Designing a minibinder against a DUF6362 domain-containing protein

The target is a DUF6362 domain-containing protein from the methanotrophic gill symbiont of the deep-sea mussel Bathymodiolus platifrons, and the sequence used here may be only one domain of it. Every structure and every outcome below is computed, not measured, and should be read as a model's prediction rather than an experimental finding.

Target sequence: MSWTEKMVAERFEACVKTLRKLPAVRMGGYVSAWPDIVYTPKEINRQEPKPIRFTALPDEITRMEETLTWIHWVNEAERHLIWLRAYRVPWRVVARKTGVPRTSAQRYWEEALRKIARCLEAERNAA

The binder is a minibinder of 64 residues, and it begins as follows.

Starting design: MEFEEMFFLHFLRFYFRRSKENSPKIREIVREGYRDFTEAPGEDPDEVLLRFLKRLREAKKEEQ

Modelled complex:
């Protein structure tokens, strides 16, 4: 089965879905919290995570690890578009955040997904 | 906040919470990844993440 732009986009969306199943990380304190996270679980428990109906499965983590390696095939601007759309940010907002007109942002996003799909096909065929 | 930085922090937390299930090599990689993330000012978070994932994959292959 050949990789398509749609399949690539869906894998990045799956990364976001898997991330939401993980416990929240307090961004402002992550550096100072490292020993506490590893050695003091009570500080982690003081965070108020969303109620979690689903826990990330090991296979979901593995798929996320794999998908994240694909970002080396695209540049920083392309990665930003991919992630905004993986979070399902509306194109109107994507255009505002990036300073790129909506139709151009959509085209660049599609081209970035196509680059990834072509690289995945090249790796599969080189075996 | 960059998206790759968020994924990296969650990976570190995932592996720390399972540290007794991790091999010594995996625990070392996780500690180095945290150090690289916290002590490498100005380094692109995407590059830190990619380096971590590469090391992790290599270690997992060696353990199989």
């Amino acid at each position: 089965m050949s990789w398509t732009e749609k399949m690539v986009a869906e894998r990045f969306e799956a990364c976001v879905k898997t991330l939401r199943k993980l416990p929240a990380v307090r961004m402002g304190g992550y550096v100072s919290a490292w020993p506490d996270i590893v050695y003091t679980p009570k500080e982690i428990n003081r965070q108020e995570p969303k109620p979690i109906r689903f826990t990330a499965l090991p296979d979901e983590i593995t798929r996320m690890e794999e998908t994240l390696t694909w970002i080396h095939w695209v540049n920083e601007a392309e990665r930003h578009l991919i992630w905004l759309r993986a979070y399902r940010v509306p194109w109107r907002v994507v255009a505002r955040k990036t300073g790129v007109p909506r139709t151009s942002a959509q085209r660049y996003w599609e081209e970035a997904l196509r680059k990834i799909a072509r690289c995945l096909e090249a790796e599969r065929n080189a075996a | 906040m960059e998206f790759e930085e968020m994924f990296f922090l969650h990976f570190l937390r995932f592996y720390f919470r399972r540290s007794k299930e991790n091999s010594p090599k995996i625990r070392e990689i996780v500690r180095e990844g945290y150090r690289d993330f916290t002590e490498a000012p100005g380094e692109d978070p995407d590059e830190v993440l990619l380096r971590f994932l590469k090391r992790l994959r290599e270690a997992k292959k060696e353990e199989q």

The site on the target is built mostly from helices, with one loop at its edge. Its greasy part includes L19, I61, M64, L68, I71, W83, L84 and Y87, together with L22 and V25 from the loop. Charged residues sit among these: E65, E66 and E76 are acidic, and R79 is basic. A binder therefore meets a mainly hydrophobic surface with an acidic stretch along it.

In the starting design, helix 1 of the binder supplies most of the contact. F3 packs against H80, W83, L84 and Y87, F7 fills the middle of the site against C15, L19, M64, L68 and W83, and F11 and F14 continue the aromatic row. H10 and R13 reach the loop. Helix 3 lies alongside, with L50 and L53 against the target's helices, D46 paired with R79, and K60 paired with E65. Each step below tries one swap on the best design so far, called the reference.

The first step is F14I, on helix 1 of the binder. The swap is computed to be unfavorable, and the starting design remains the reference. F14 packs on L22 and I61 of the target, while the model finds no dependable placement for I14. A likely reason is that isoleucine is smaller than phenylalanine and has no ring, so it covers less of this greasy pair.

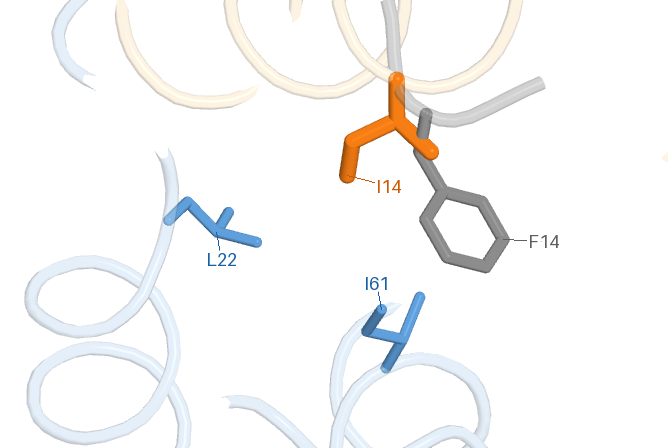
Close-up of F14I near L22 and I61 of the target, with the old side chain in gray, the new one in orange and the target's residues in blue. These views use one predicted model apiece and draw its polar contacts as dashes; the text counts only contacts that most of the models share.

The second step is F3L, near the start of helix 1. It is disfavored by the calculation, so F3 stays. The phenylalanine sits among H80, W83, L84 and Y87, a largely aromatic corner of the target. L3 is still hydrophobic but has no reliably modelled position there, which suggests that the flat ring matters as well as the greasiness.

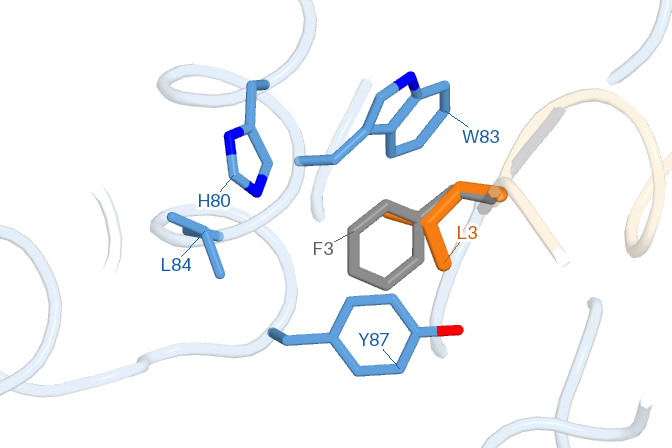
Close-up of F3L, with H80, W83, L84 and Y87 of the target.

The third step returns to the same position with F3Q. This swap, too, is computed to be unfavorable, and the reference does not change. Q3 replaces the ring with a polar chain, and again the model cannot place it with confidence against H80, W83, L84 and Y87. Glutamine probably offers these aromatic neighbors too little hydrophobic surface to make up for the lost phenylalanine.

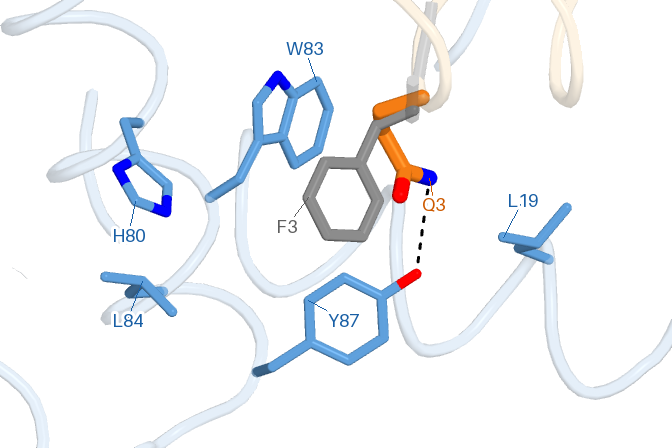
Close-up of F3Q, with L19, H80, W83, L84 and Y87 of the target.

The fourth step is R57L, on helix 3 of the binder. The swap is favored by the calculation, and the design carrying L57 becomes the reference. R57 only grazes T69, whereas L57 packs on E65 and E66, presumably against the carbon-rich parts of those side chains. The binder also shifts on the target: K60 gains a hydrogen bond to T62, while M1 loses M27, F3 loses L84 and D46 loses its packing on R79. The gain is thus a net result, plausibly helped by a greasy side chain that settles where the arginine does not.

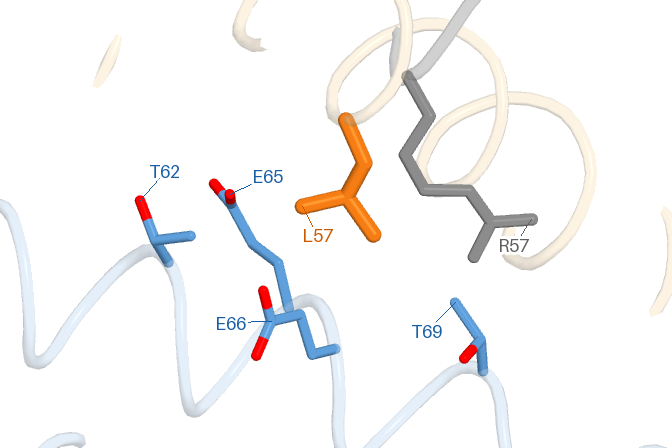
Close-up of R57L, with T62, E65, E66 and T69 of the target.

The fifth step is M1P, in the loop at the very start of the binder. It is computed to be strongly favorable, and P1 joins L57 in the reference. The contacts at the site of the swap say little about why, since both M1 and P1 merely brush E76. Elsewhere, the side chain of R13 gains a hydrogen bond to the backbone of A24, but that alone hardly accounts for so large an effect, and the cause stays open.

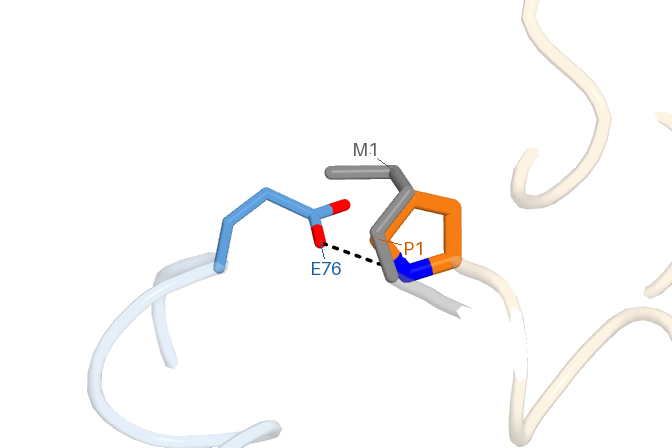
Close-up of M1P, with E76 of the target.

The sixth step is D44G, in the loop just before helix 3. The calculation strongly disfavors it, and D44 is kept. Neither residue holds a steady contact with the target, so the effect must be indirect. The binder shifts: E4 loses both its packing on I71 and its hydrogen bond to W83, and M6 loses L19, although D46 and L50 gain packing on R79 and I71. Glycine is the most flexible residue, and it may loosen the lead-in to helix 3.

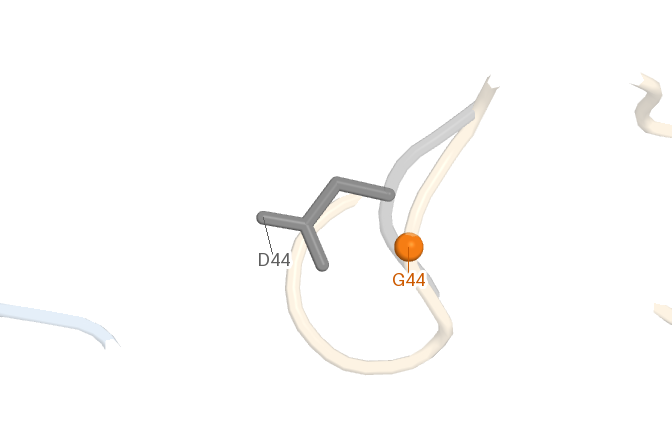
The D44G swap, with the old binder laid onto the new pose and no target residue close enough to be drawn.

The seventh step is H10K, in the middle of helix 1. The swap is computed to be strongly unfavorable, and H10 remains. In the reference, H10 packs on L19, L22 and V25. K10 keeps the two leucines and adds a hydrogen bond to the backbone of L22, but it loses V25, and the binder moves. The likely cost is that of holding a charged group among greasy side chains, which one hydrogen bond does not appear to repay.

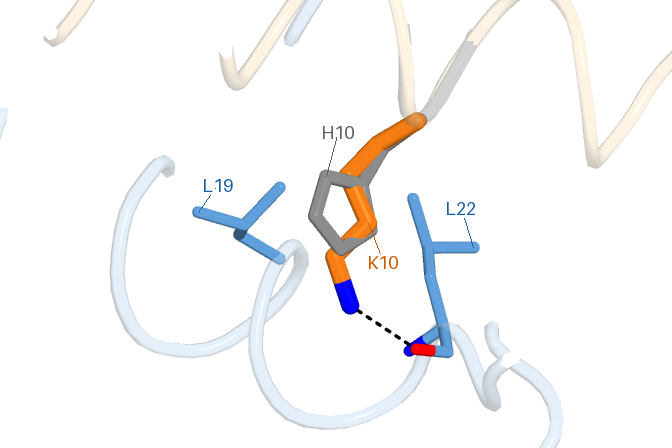
Close-up of H10K, with the old binder laid onto the new pose and L19 and L22 of the target.

The eighth step tries F14I again, now in the reference that carries P1 and L57. It is once more disfavored by the calculation, and F14 stays. This time the isoleucine has a clear placement: it keeps L22 but gives up I61. New packing appears elsewhere, from P1 to E76, R17 to I52 and R18 to F54, without rescuing the design. The smaller side chain again seems to fill this spot less well than the phenylalanine.

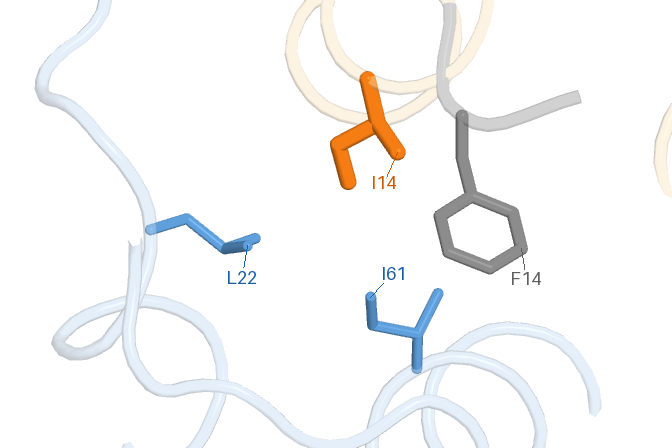
Close-up of F14I in the later reference, with L22 and I61 of the target.

The ninth step is H10R. The calculation finds it strongly unfavorable, and the reference stands. R10 holds on to L19, L22 and V25, adds A24, and makes a hydrogen bond to the backbone of L22, so its own contacts look richer than those of H10. The binder shifts, however, and E4 loses I71 while M6 loses L19. As with lysine, a positive charge in a mostly greasy pocket is a plausible burden, and more contact is not the same as a better design.

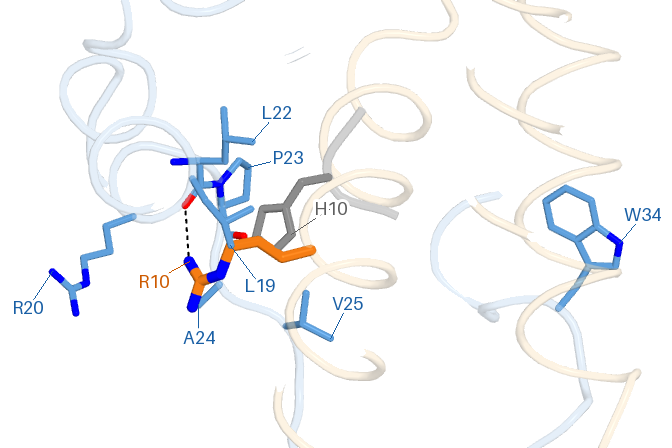
Close-up of H10R, with L19, R20, L22, P23, A24, V25 and W34 of the target.

The tenth step is L57R, which puts back the arginine of the starting design while keeping P1. It is computed to be strongly unfavorable, and L57 is retained. R57 gives up the packing on E65 and E66 and only skims T69, and the hydrogen bond from K60 to T62 disappears with it. Opposite charge toward the two glutamates might sound attractive, but the model shows no salt bridge from R57. The long charged chain apparently does not replace the leucine's packing.

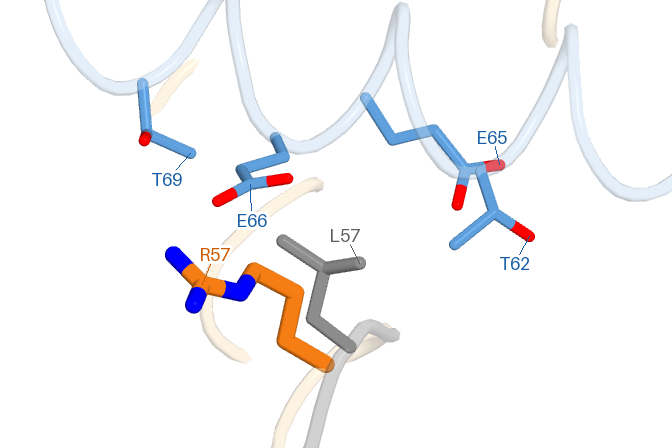
Close-up of L57R, with T62, E65, E66 and T69 of the target.

The eleventh step is L57Q. This swap is strongly disfavored by the calculation, and the reference is unchanged. Q57 lies near E65, E66 and T69 but touches them only lightly, and K60 again loses its hydrogen bond to T62. Glutamine has no charge, so charge alone cannot be the trouble at this position. What Q57 and R57 share is a polar end in place of a greasy one, and that is the likelier reason.

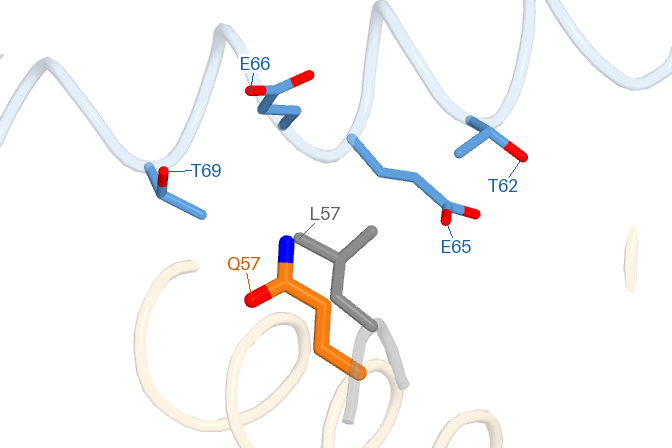
Close-up of L57Q, with T62, E65, E66 and T69 of the target.

The twelfth step is H10F. It is computed to be unfavorable, though less severely than the lysine and arginine at this position, and H10 holds its place. F10 packs on L19 and L22, leaves V25, and turns toward I61 and M64, while L56 loses its packing on E65. The uncharged ring is at home among greasy residues, but it is larger than histidine and seems to fit less neatly beside the loop.

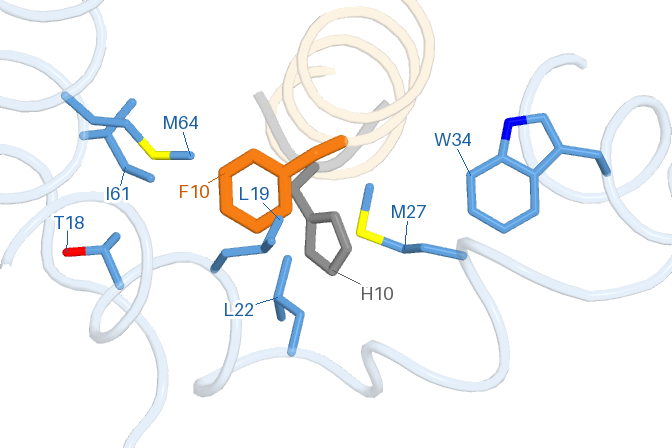
Close-up of H10F, with T18, L19, L22, M27, W34, I61 and M64 of the target.

The thirteenth step is L56F, on helix 3 next to L57. The calculation strongly disfavors the swap, and L56 stays. Both side chains pack on E65, so the local contact does not tell the story. The binder shifts, and helix 1 pays: F3 loses W83, E4 loses I71 and M6 loses L19. The bulkier ring may push the helices out of their arrangement.

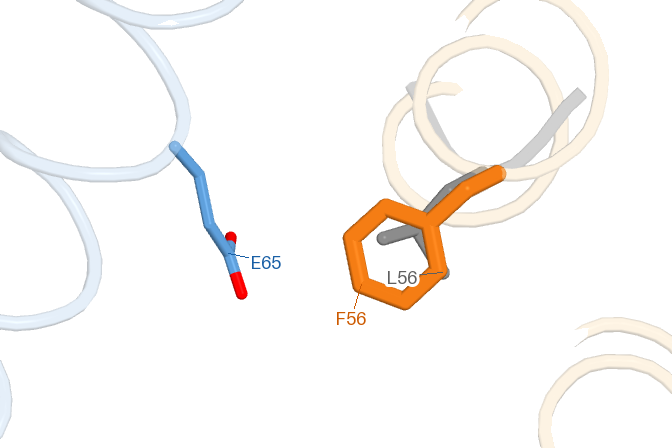
Close-up of L56F, with the old binder laid onto the new pose and E65 of the target.

The fourteenth step is L9I, on helix 1. It is computed to be neither favorable nor unfavorable to any clear degree, and the reference keeps L9. The leucine only brushes V25, whereas I9 packs on V25 and Y30. The two residues are alike in size and greasiness, which fits the even result, and the added contact brings no clear benefit.

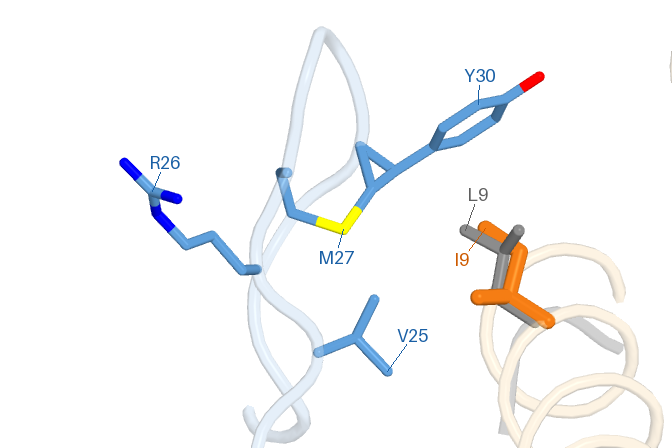
Close-up of L9I, with V25, R26, M27 and Y30 of the target.

The fifteenth step is K60N, near the end of helix 3. The swap is computed to be strongly unfavorable, and K60 is kept. The lysine forms a salt bridge with E65 and a hydrogen bond to T62, while N60 has no trustworthy placement. Asparagine is shorter and uncharged, so it cannot form that salt bridge, which probably explains much of the loss.

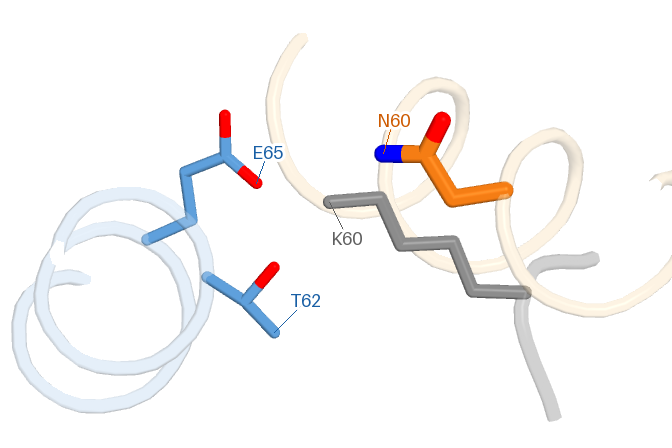
Close-up of K60N, with T62 and E65 of the target.

The sixteenth step is L9D. It is strongly disfavored by the calculation, and L9 remains. D9 grazes V25 just as L9 does, but the hydrogen bond from R13 to the backbone of A24 is lost. A negative charge next to a hydrophobic residue such as V25 is a poor match, and this is the simplest reading of the result.

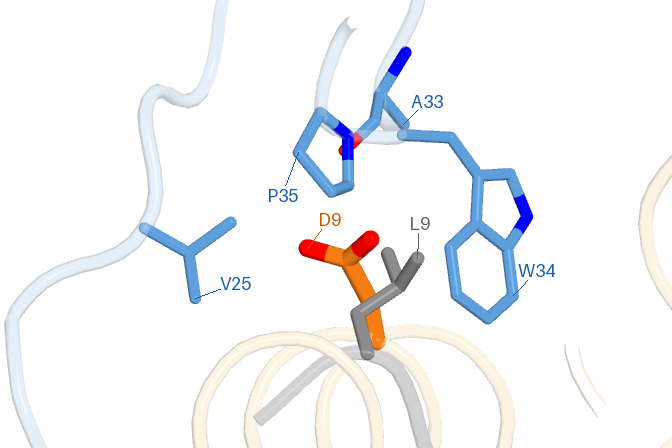
Close-up of L9D, with the old binder laid onto the new pose and V25, A33, W34 and P35 of the target.

The seventeenth step is F7L, at the center of helix 1. The calculation finds it strongly unfavorable, and the reference keeps F7. The phenylalanine packs on C15, L19, M64, L68 and W83, but L7 reaches only L19 and L68. E4 also loses its hydrogen bond to W83. The smaller side chain probably leaves part of the pocket poorly filled.

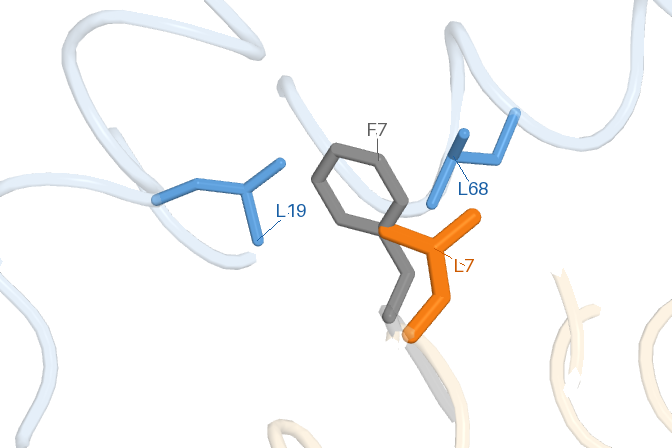
Close-up of F7L, with the old binder laid onto the new pose and L19 and L68 of the target.

The eighteenth step is F7M. This swap is also computed to be strongly unfavorable, and F7 is retained. M7 keeps L19, M64, L68 and W83 and loses only C15, yet the binder shifts, M6 lets go of L19 and H10 lets go of L22. A flexible methionine chain covers much of the same surface, but it seems a weak substitute for a rigid ring.

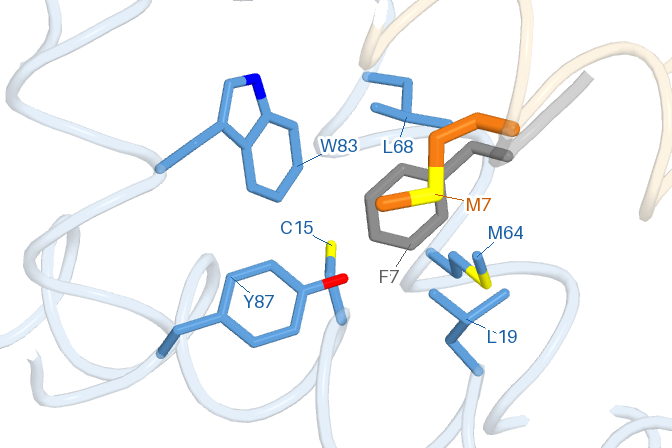
Close-up of F7M, with C15, L19, M64, L68, W83 and Y87 of the target.

The best design overall is therefore the one reached at the fifth step, which carries R57L + M1P and is computed to be strongly favorable compared with the starting design.

Final design: PEFEEMFFLHFLRFYFRRSKENSPKIREIVREGYRDFTEAPGEDPDEVLLRFLKRLLEAKKEEQ

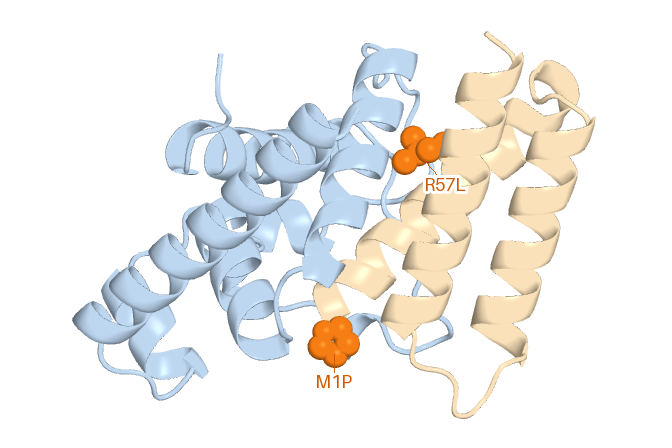
The whole final complex, with the target in pale blue, the binder in pale orange and the side chains that differ from the start as orange spheres.

Taken together, the predictions favor a binder that lays an aromatic, hydrophobic helix across this target. F7 is the central anchor, among C15, L19, M64, L68 and W83, and neither leucine nor methionine replaces it. F3, against H80, W83 and Y87, and F14, against L22 and I61, also favor phenylalanine over the alternatives tried, though F3 was tested only in the starting design. Beside the loop, position 10 favors histidine: lysine and arginine fare much worse, and phenylalanine fares worse by a smaller margin. Position 9 accepts leucine or isoleucine about equally but not aspartate.

On helix 3, the predictions favor leucine at position 57, where it packs on E65 and E66, and a lysine at position 60 that pairs with E65 and reaches T62. Leucine is also preferred to phenylalanine at position 56. F11, L50, L53 and D46, the last paired with R79, look useful from their contacts, but no swap tests them. The things to avoid are charge at positions 9 and 10, polar ends at position 57, and glycine at position 44, which matters without touching the target. Proline at position 1 is strongly favored for reasons the contacts do not show, so it is better taken as a result for this design than as a general rule.